Designing a minibinder against a sterol carrier protein from Thermoplasmatales

Target sequence: MAKFPSDEWAKEYTEKLNSNPAYAEAGKTWDDSLTFVVQPDETYNDSWYLYLNLKAGKCIDSKVGKAESDVPKATFKYMGKYSNWVKLIKGEIDPIQGLMTGKFKLDGSMMKIMRYTNAAKEMVNTAKMVDSQF

Starting binder sequence: DDKEDKIAAALERIMNIIIDYRKKNKDDDDDDDEKVKALADKVKEFEKAAKSPDFEEEDAERFIRRMEDIVSQ

Predicted complex (target, then binder):
Amino acid sequence: MAKFPSDEWAKEYTEKLNSNPAYAEAGKTWDDSLTFVVQPDETYNDSWYLYLNLKAGKCIDSKVGKAESDVPKATFKYMGKYSNWVKLIKGEIDPIQGLMTGKFKLDGSMMKIMRYTNAAKEMVNTAKMVDSQF
Amino acid sequence: DDKEDKIAAALERIMNIIIDYRKKNKDDDDDDDEKVKALADKVKEFEKAAKSPDFEEEDAERFIRRMEDIVSQ
Repeated sequence: MAKFPSDEWAKEYTEKLNSNPAYAEAGKTWDDSLTFVVQPDETYNDSWYLYLNLKAGKCIDSKVGKAESDVPKATFKYMGKYSNWVKLIKGEIDPIQGLMTGKFKLDGSMMKIMRYTNAAKEMVNTAKMVDSQF
Repeated sequence: DDKEDKIAAALERIMNIIIDYRKKNKDDDDDDDEKVKALADKVKEFEKAAKSPDFEEEDAERFIRRMEDIVSQ
């Protein structure tokens, strides 16, 4: 069990992503970095950044930070408040629905995300595999 | 792949329709917005239909027209 968000959660997430054959297939041609951004809300008074360097269906490097300057610049950022991240990880919404409803915002090419919706969904499926404490 | 490119382009157009609708309806963060729910349902229908080998560009345009109709009502 790992508290979301935390360094331990990020370690579990990247280990599970790198052992998820569905992500390995869905993301096999995705070679861009992506940062998850957890923004503060009424229940979470901090910011949390998880940088993921993604290549050929694997996360080849990752870094956690409390500010954007603590992590490398990523090609993409997927940003949302803590409470929306909790809904996403619990499977109450999916990553495309998150963008449609405005619960999440994307910095980066929307066209490229729409070509890789299966990879985005498998990244969230991987997050569900982490035994998360909220 | 030409079909994957057309599907992705259609999804991007669909996402822009939804985003533009939300911007025009200021302060509409309500999860109970019936048009937003209807549009989200159509995206799920589109994604399912696009997995079919019989899915053609005309089918994608039909989904887009339906979504444009929803936002214009």

All structures and outcomes here are model predictions, and none has been checked by experiment.

Q: The starting binder has no reliably modelled position on the target. What does I18->V/R22->L/D31->F, in its first helix and the following loop, do?

A: Computed binding goes down. The placement remains uncertain, so contacts cannot explain why.

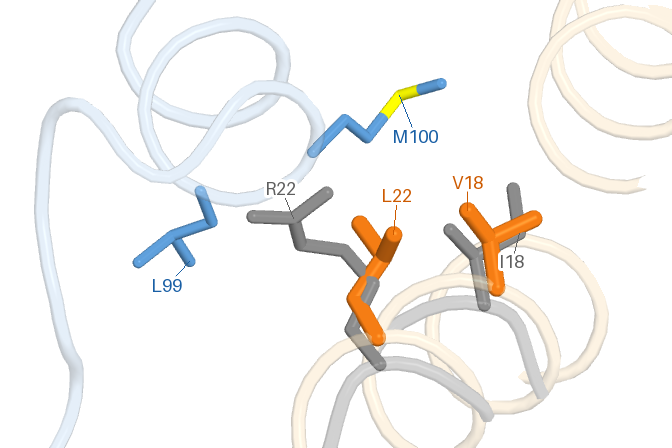
R22->L and I18->V near target L99 and M100, with the old binder overlaid on the new pose; old side chains are gray, new ones orange and target residues blue. In every panel, a dashed line is a polar contact in that particular model; the text counts only contacts that most of the models share.

Q: What if the starting binder takes A9->Q/E12->Q in helix 1, together with D31->Q?

A: This design also lowers computed binding. It has no dependable pose either, leaving the cause open.

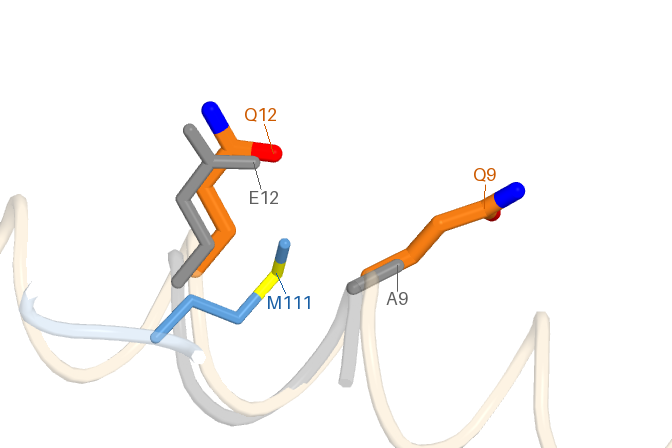
E12->Q and A9->Q near target M111, with the old binder overlaid on the new pose.

Q: How does the starting binder respond to N16->Y alone, in helix 1?

A: Computed binding goes up, and this design becomes the current lead. The model now places the binder, with Y16 against the target's M110. An aromatic ring suits methionine's flexible, nonpolar side chain and probably provides an anchor that asparagine could not.

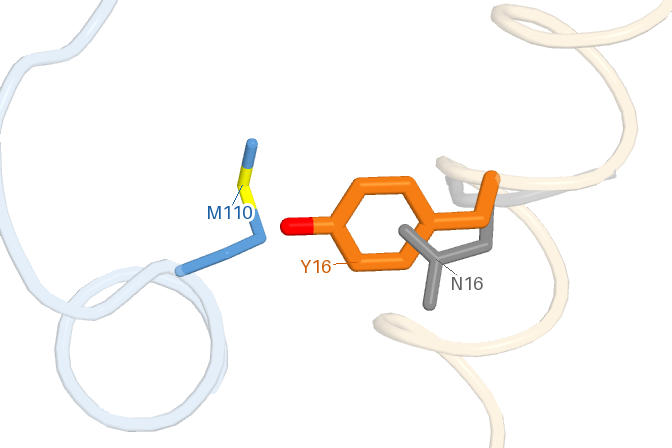
N16->Y beside target M110.

Q: Binder E4, in helix 1, forms a salt bridge with target R115, while A40, in helix 2, touches target M100. What follows from E4->A/A40->I?

A: Computed binding rises, and both substitutions are kept. A4 still touches R115, without the charge pairing, and I40 reaches both Q97 and M100. The larger hydrophobic side chain may cover M100 better, though neither substitution is tested alone.

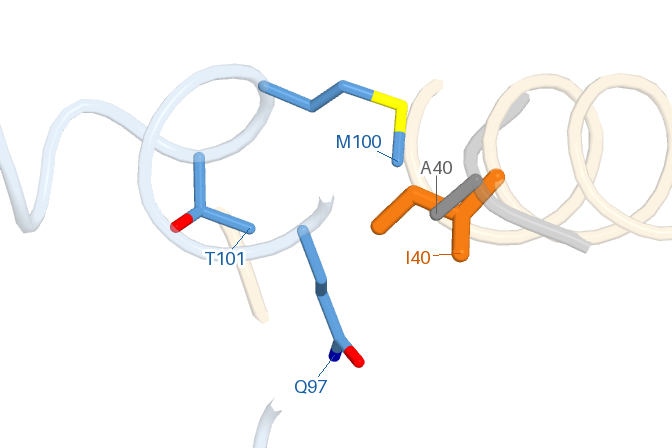
A40->I with target Q97, M100 and T101.

Q: Binder E12 lies against target M110 and M111, and loop residues D28 and D29 make no lasting contact. What does E12->A/D28->G/D29->E do?

A: Computed binding holds about steady, so the current lead stays. A12 keeps both methionine contacts, G28 stays clear of the target, and E29 only grazes its T101. The interface appears little altered.

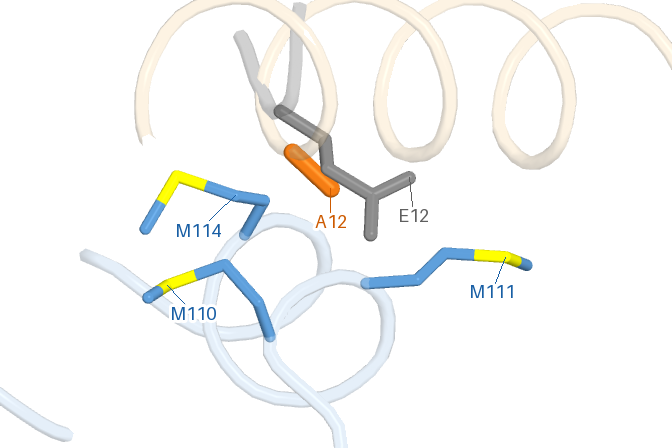
E12->A with target M110, M111 and M114.

Q: Binder A4 touches target R115. R22 rests against target T101 and hydrogen-bonds to its backbone. How does A4->P/R22->E fare?

A: Computed binding drops sharply, and the pose becomes uncertain. Glutamate cannot donate arginine's hydrogen bond, and proline may disturb the start of helix 1. Either could be responsible.

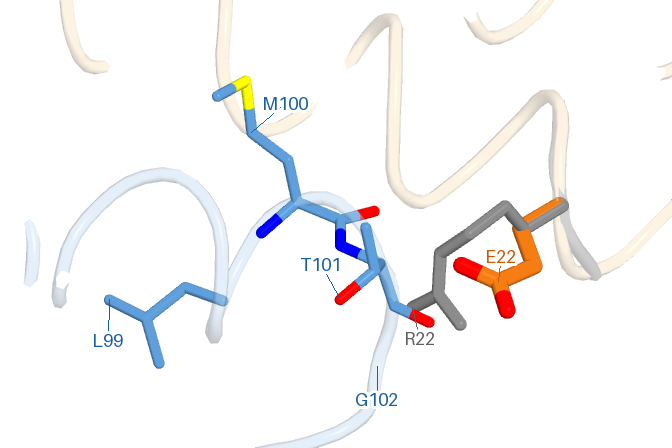
R22->E near target L99, M100, T101 and G102, with the variant overlaid on the earlier pose.

Q: What does E12->A do by itself, at the binder position touching target M110 and M111?

A: Computed binding is essentially unchanged, and the current lead keeps E12. Alanine preserves both contacts, while binder D5 takes over from A8 in touching M111. The glutamate's charge seems to add little at this stage.

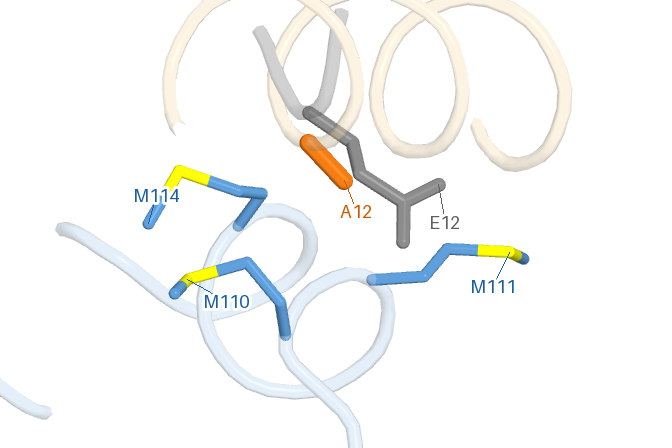
E12->A alone, with target M110, M111 and M114.

Q: Binder D29, in the loop, and A60 and F63, in helix 3, have no persistent target contact. What comes of D29->E/A60->M/F63->Y?

A: Computed binding goes up, and all three enter the current lead. E29 brushes the target's K81 and K103, while M60 and Y63 stay off the interface. A longer acidic side chain may reach those lysines better, or helix 3 may support the fold differently. Such faint contacts settle little, and D29->E was also in an earlier design that made no difference.

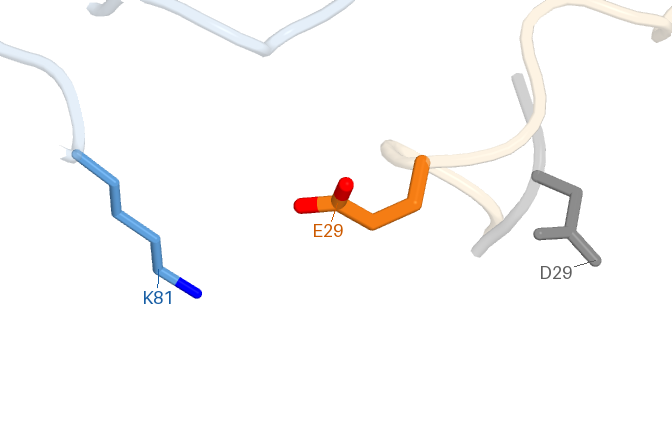
D29->E near target K81.

Q: Binder L11 touches target M114, I19 grazes L99 and M110, and E47, in helix 2, forms a salt bridge with K121. What is the effect of L11->F/I19->L/E47->F?

A: There is a large fall in computed binding. F11 and L19 keep the old contacts, but F47 trades the salt bridge for contact with target T117, and binder I40 loses Q97. The missing charge pair is a plausible cause, as is the added bulk.

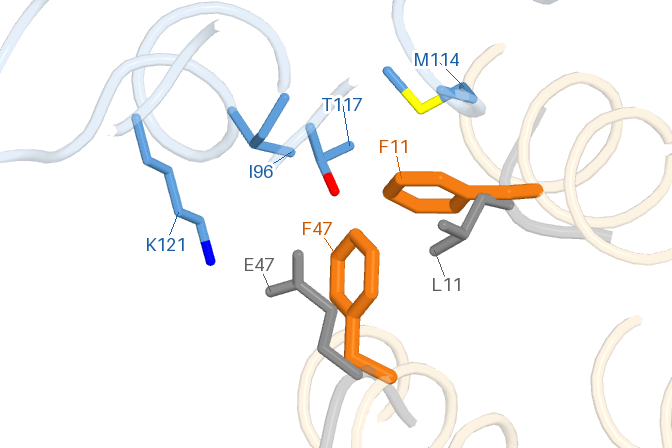
L11->F and E47->F with target I96, M114, T117 and K121.

Q: Binder M15 nestles among target I96, L99, M100, M110 and M114, and D28 skims T101. What happens with M15->L/D28->V?

A: Computed binding goes down steeply. L15 loses I96 and M114, V28 has no regular partner, and binder Y16 comes away from M110. Leucine's shape may shift the helix enough to dislodge the tyrosine, although the loop substitution could contribute.

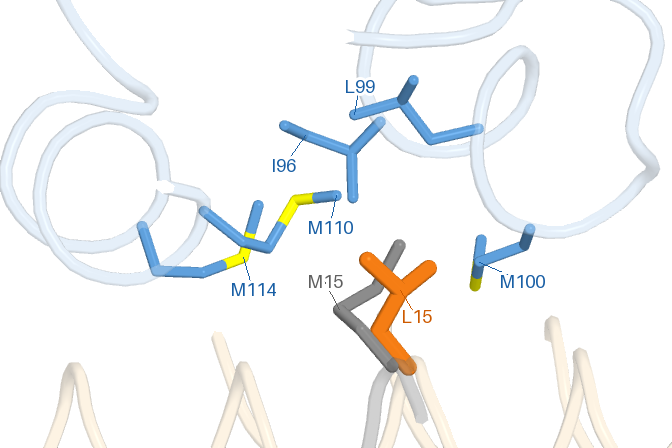
M15->L among target I96, L99, M100, M110 and M114.

Q: Binder D5 pairs with target R115, and A9 touches M111. R22 lies against T101, now hydrogen-bonding to the backbone of target M100. What does D5->W/A9->V/R22->S do?

A: Computed binding falls a long way, and the model cannot place the binder reliably. Tryptophan cannot form the salt bridge, and serine is probably too short for arginine's hydrogen bond, so polar anchors at both ends of helix 1 may be lost together.

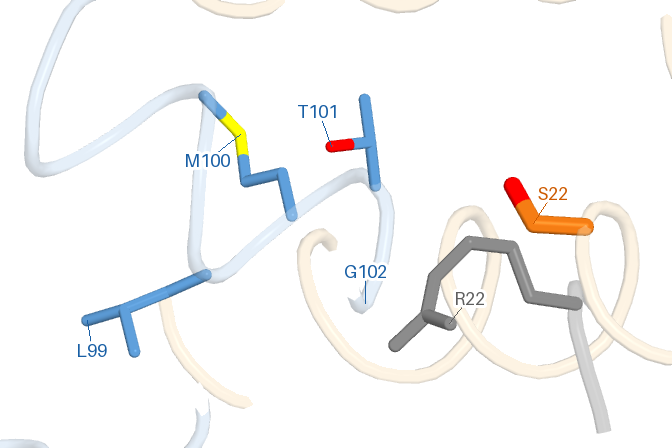
R22->S near target L99, M100, T101 and G102.

Q: Binder L11 contacts target M114, I19 skims L99 and M110, and I40 covers Q97 and M100. How does L11->Y/I19->L/I40->K turn out?

A: The design is far worse in computed binding. Y11 adds contacts with I96 and T117, while binder M15 loses I96. L19 remains peripheral, and K40 keeps Q97 but exchanges M100 for T101. The ring may crowd M15, and charged lysine is probably a poor cover for M100.

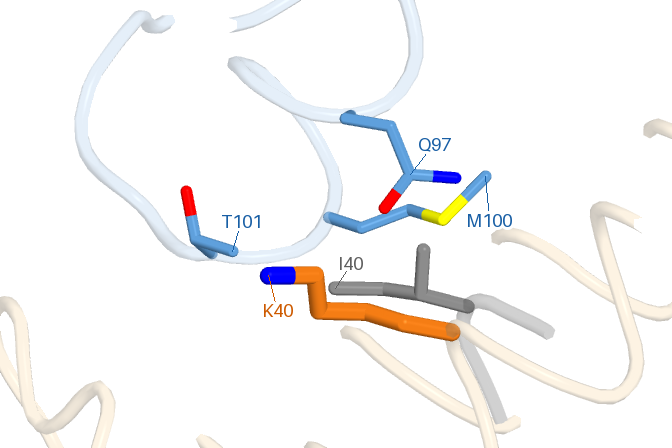
I40->K with target Q97, M100 and T101.

Q: Binder E29 lightly touches target K81 and K103, and E47 pairs with K121. What about E29->Y/E47->D?

A: Computed binding declines sharply. Y29 makes no sustained contact, D47 keeps the salt bridge, and binder I40 loses Q97. The shorter aspartate may pull helix 2 out of position, or the loop may miss its negative charge near the lysines.

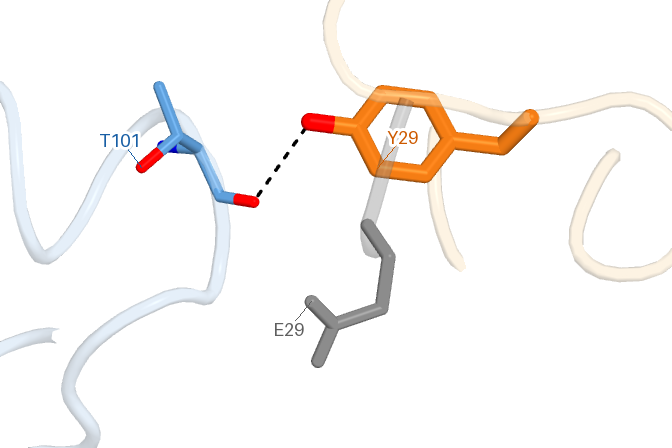
E29->Y near target T101, with the old binder overlaid on the new pose.

Q: Binder A8 sits against target M111, M114 and R115, and L11 also touches M114. What results from A8->L/L11->F?

A: Computed binding goes down by a wide margin. F11 still meets M114, but L8 loses M111. Elsewhere in the binder, D5 loses its salt bridge to R115, A9 leaves M111 and M15 leaves L99. These scattered losses suggest that the larger side chains prop helix 1 away from the target.

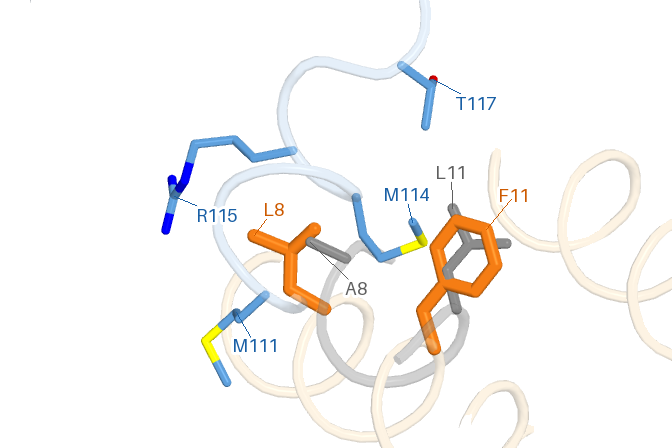
A8->L and L11->F with target M111, M114, R115 and T117.

Q: Binder D5 pairs with target R115, L11 touches M114, and I18 touches M100. What does D5->N/L11->I/I18->Y bring?

A: It brings a steep drop in computed binding and no trustworthy pose. Asparagine removes the charge facing R115, isoleucine branches closer to the backbone, and tyrosine may be too large beside M100. Their shares cannot be separated.

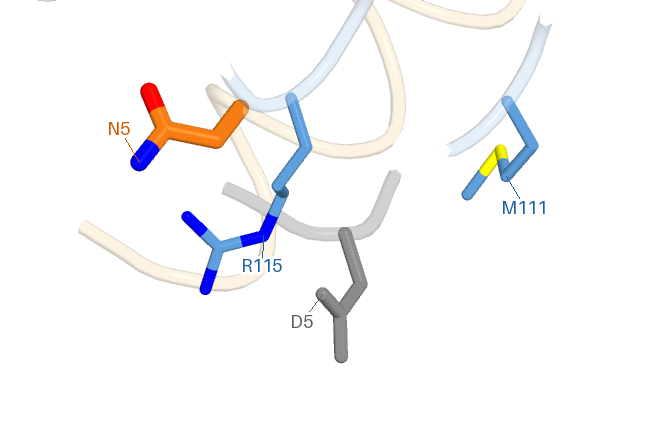
D5->N near target M111 and R115, with the variant overlaid on the earlier pose.

Q: Binder M15 contacts target I96, L99, M100, M110 and M114, I18 touches M100, and M67, in helix 3, is off the interface. How does M15->V/I18->V/M67->A compare?

A: Computed binding goes up, making this the current lead. V15 retains only M100, V18 also touches it, and A67 remains off the interface. Binder E12 gains contact with M114 and a hydrogen bond to the backbone of M111. Smaller side chains may let helix 1 settle more snugly, but no single substitution can be credited.

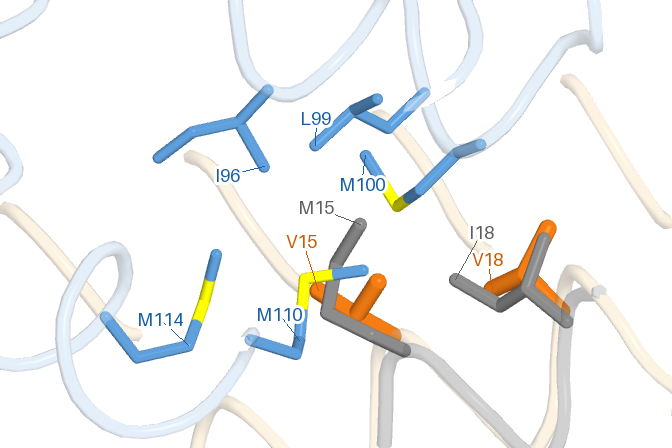
M15->V and I18->V with target I96, L99, M100, M110 and M114.

Q: Binder A9 touches target M111, V15 touches M100, and I40 meets Q97 and M100. Where does A9->V/V15->I/I40->G lead?

A: Computed binding goes down. V9 keeps M111 and I15 adds M110 and M114, but G40 hardly reaches its partners, and binder E12 loses its hydrogen bond and its M114 contact. Extra bulk may lift helix 1, while glycine removes cover from M100 and may loosen helix 2.

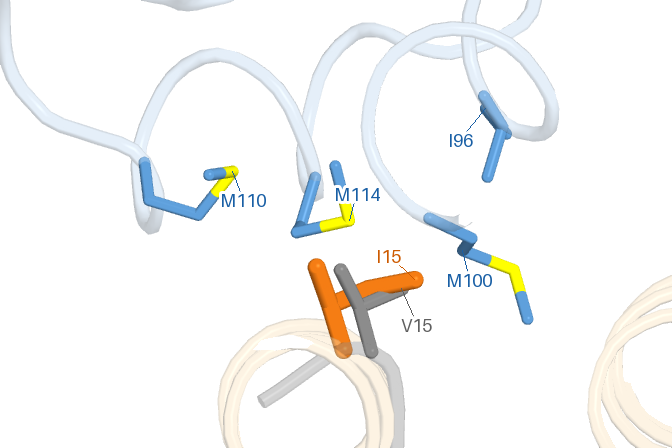
V15->I with target I96, M100, M110 and M114.

Q: Binder D5 pairs with target R115, L11 touches M114, and I19 grazes L99, M100 and M110. What does D5->S/L11->I/I19->V do?

A: Computed binding is much lower. S5 offers R115 a hydrogen bond in place of the salt bridge, I11 keeps M114, V19 grazes only L99, and binder E12 loses M114. Weaker attraction to R115 and a looser nonpolar fit may both contribute.

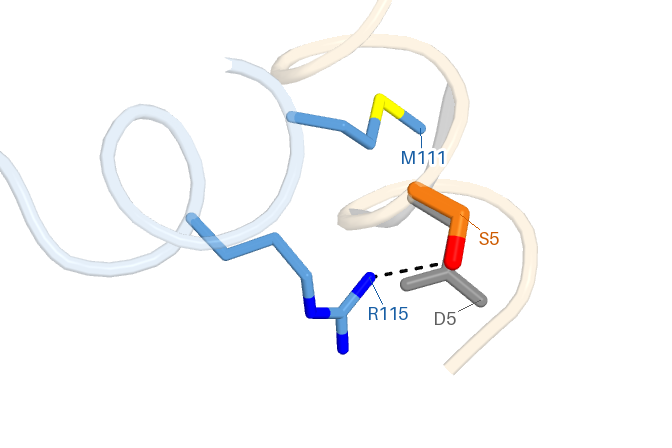
D5->S with target M111 and R115.

Q: Binder A9 touches target M111, V15 touches M100, and E47 pairs with K121. What is the outcome of A9->V/V15->R/E47->D?

A: Computed binding plunges, and the binder's placement becomes uncertain. Arginine would put a long, charged side chain into a hydrophobic patch, a likely cause, though both accompanying substitutions also appeared in earlier designs that lost ground.

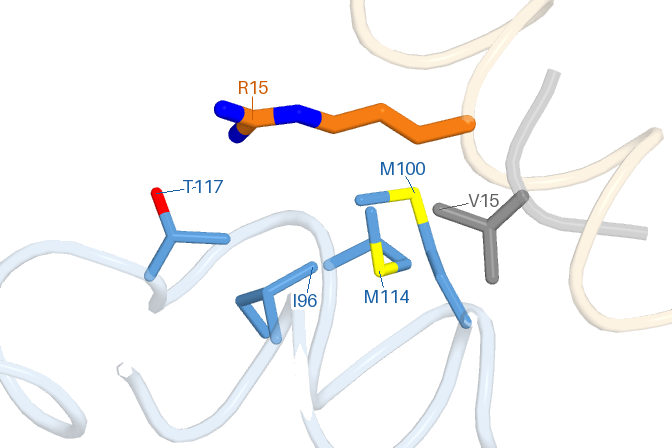
V15->R near target I96, M100, M114 and T117.

The best design overall carries E4->A/M15->V/N16->Y/I18->V/D29->E/A40->I/A60->M/F63->Y/M67->A. Its computed binding is far above that of the start, and its interface is modelled with confidence.

Final binder sequence: DDKADKIAAALERIVYIVIDYRKKNKDDEDDDDEKVKALIDKVKEFEKAAKSPDFEEEDMERYIRRAEDIVSQ

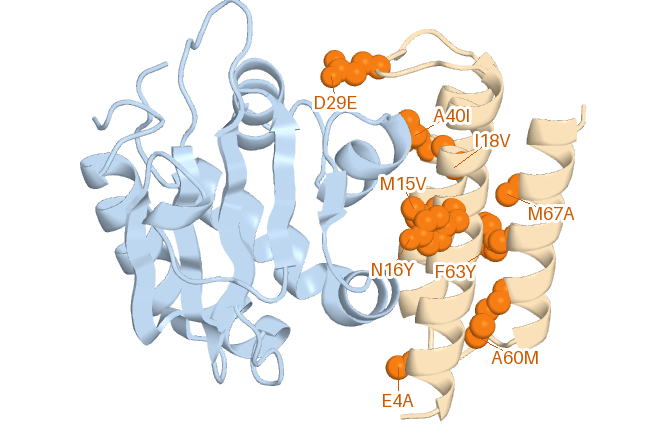
The final complex, with the target pale blue, the binder pale orange and side chains that differ from the start as orange spheres.

The predictions favor a binder that lays helix 1 closely across the target's methionine-rich helices. Y16 against M110 is the only improvement traced to a single substitution. Small residues suit binder positions 4, 8 and 9, facing target M111, M114 and R115, and leucine is preferred at 11, against M114. Target M100 is covered by compact hydrophobic side chains: binder V15 and V18, along with I40 and V43 from helix 2. Binder E12 adds a hydrogen bond to the M111 backbone, although alanine served about as well before that bond appeared.

Around this core, the predictions favor acidic residues facing the target's positive charges: binder D5 with R115, E47 with K121, and E29 and D31 at K103, where D31 forms the salt bridge. Binder R22 supplies a long hydrogen-bond donor for the target backbone at T101.

The modelled results argue against added bulk at binder positions 8, 9 and 11, anything larger than valine at 15 in the final design, lysine or glycine at 40, and replacing D5, I19, R22 or E47. These warnings come from combined substitutions, so each is tentative. Above all, the predictions favor a close fit of the whole helix over extra contacts from any one side chain.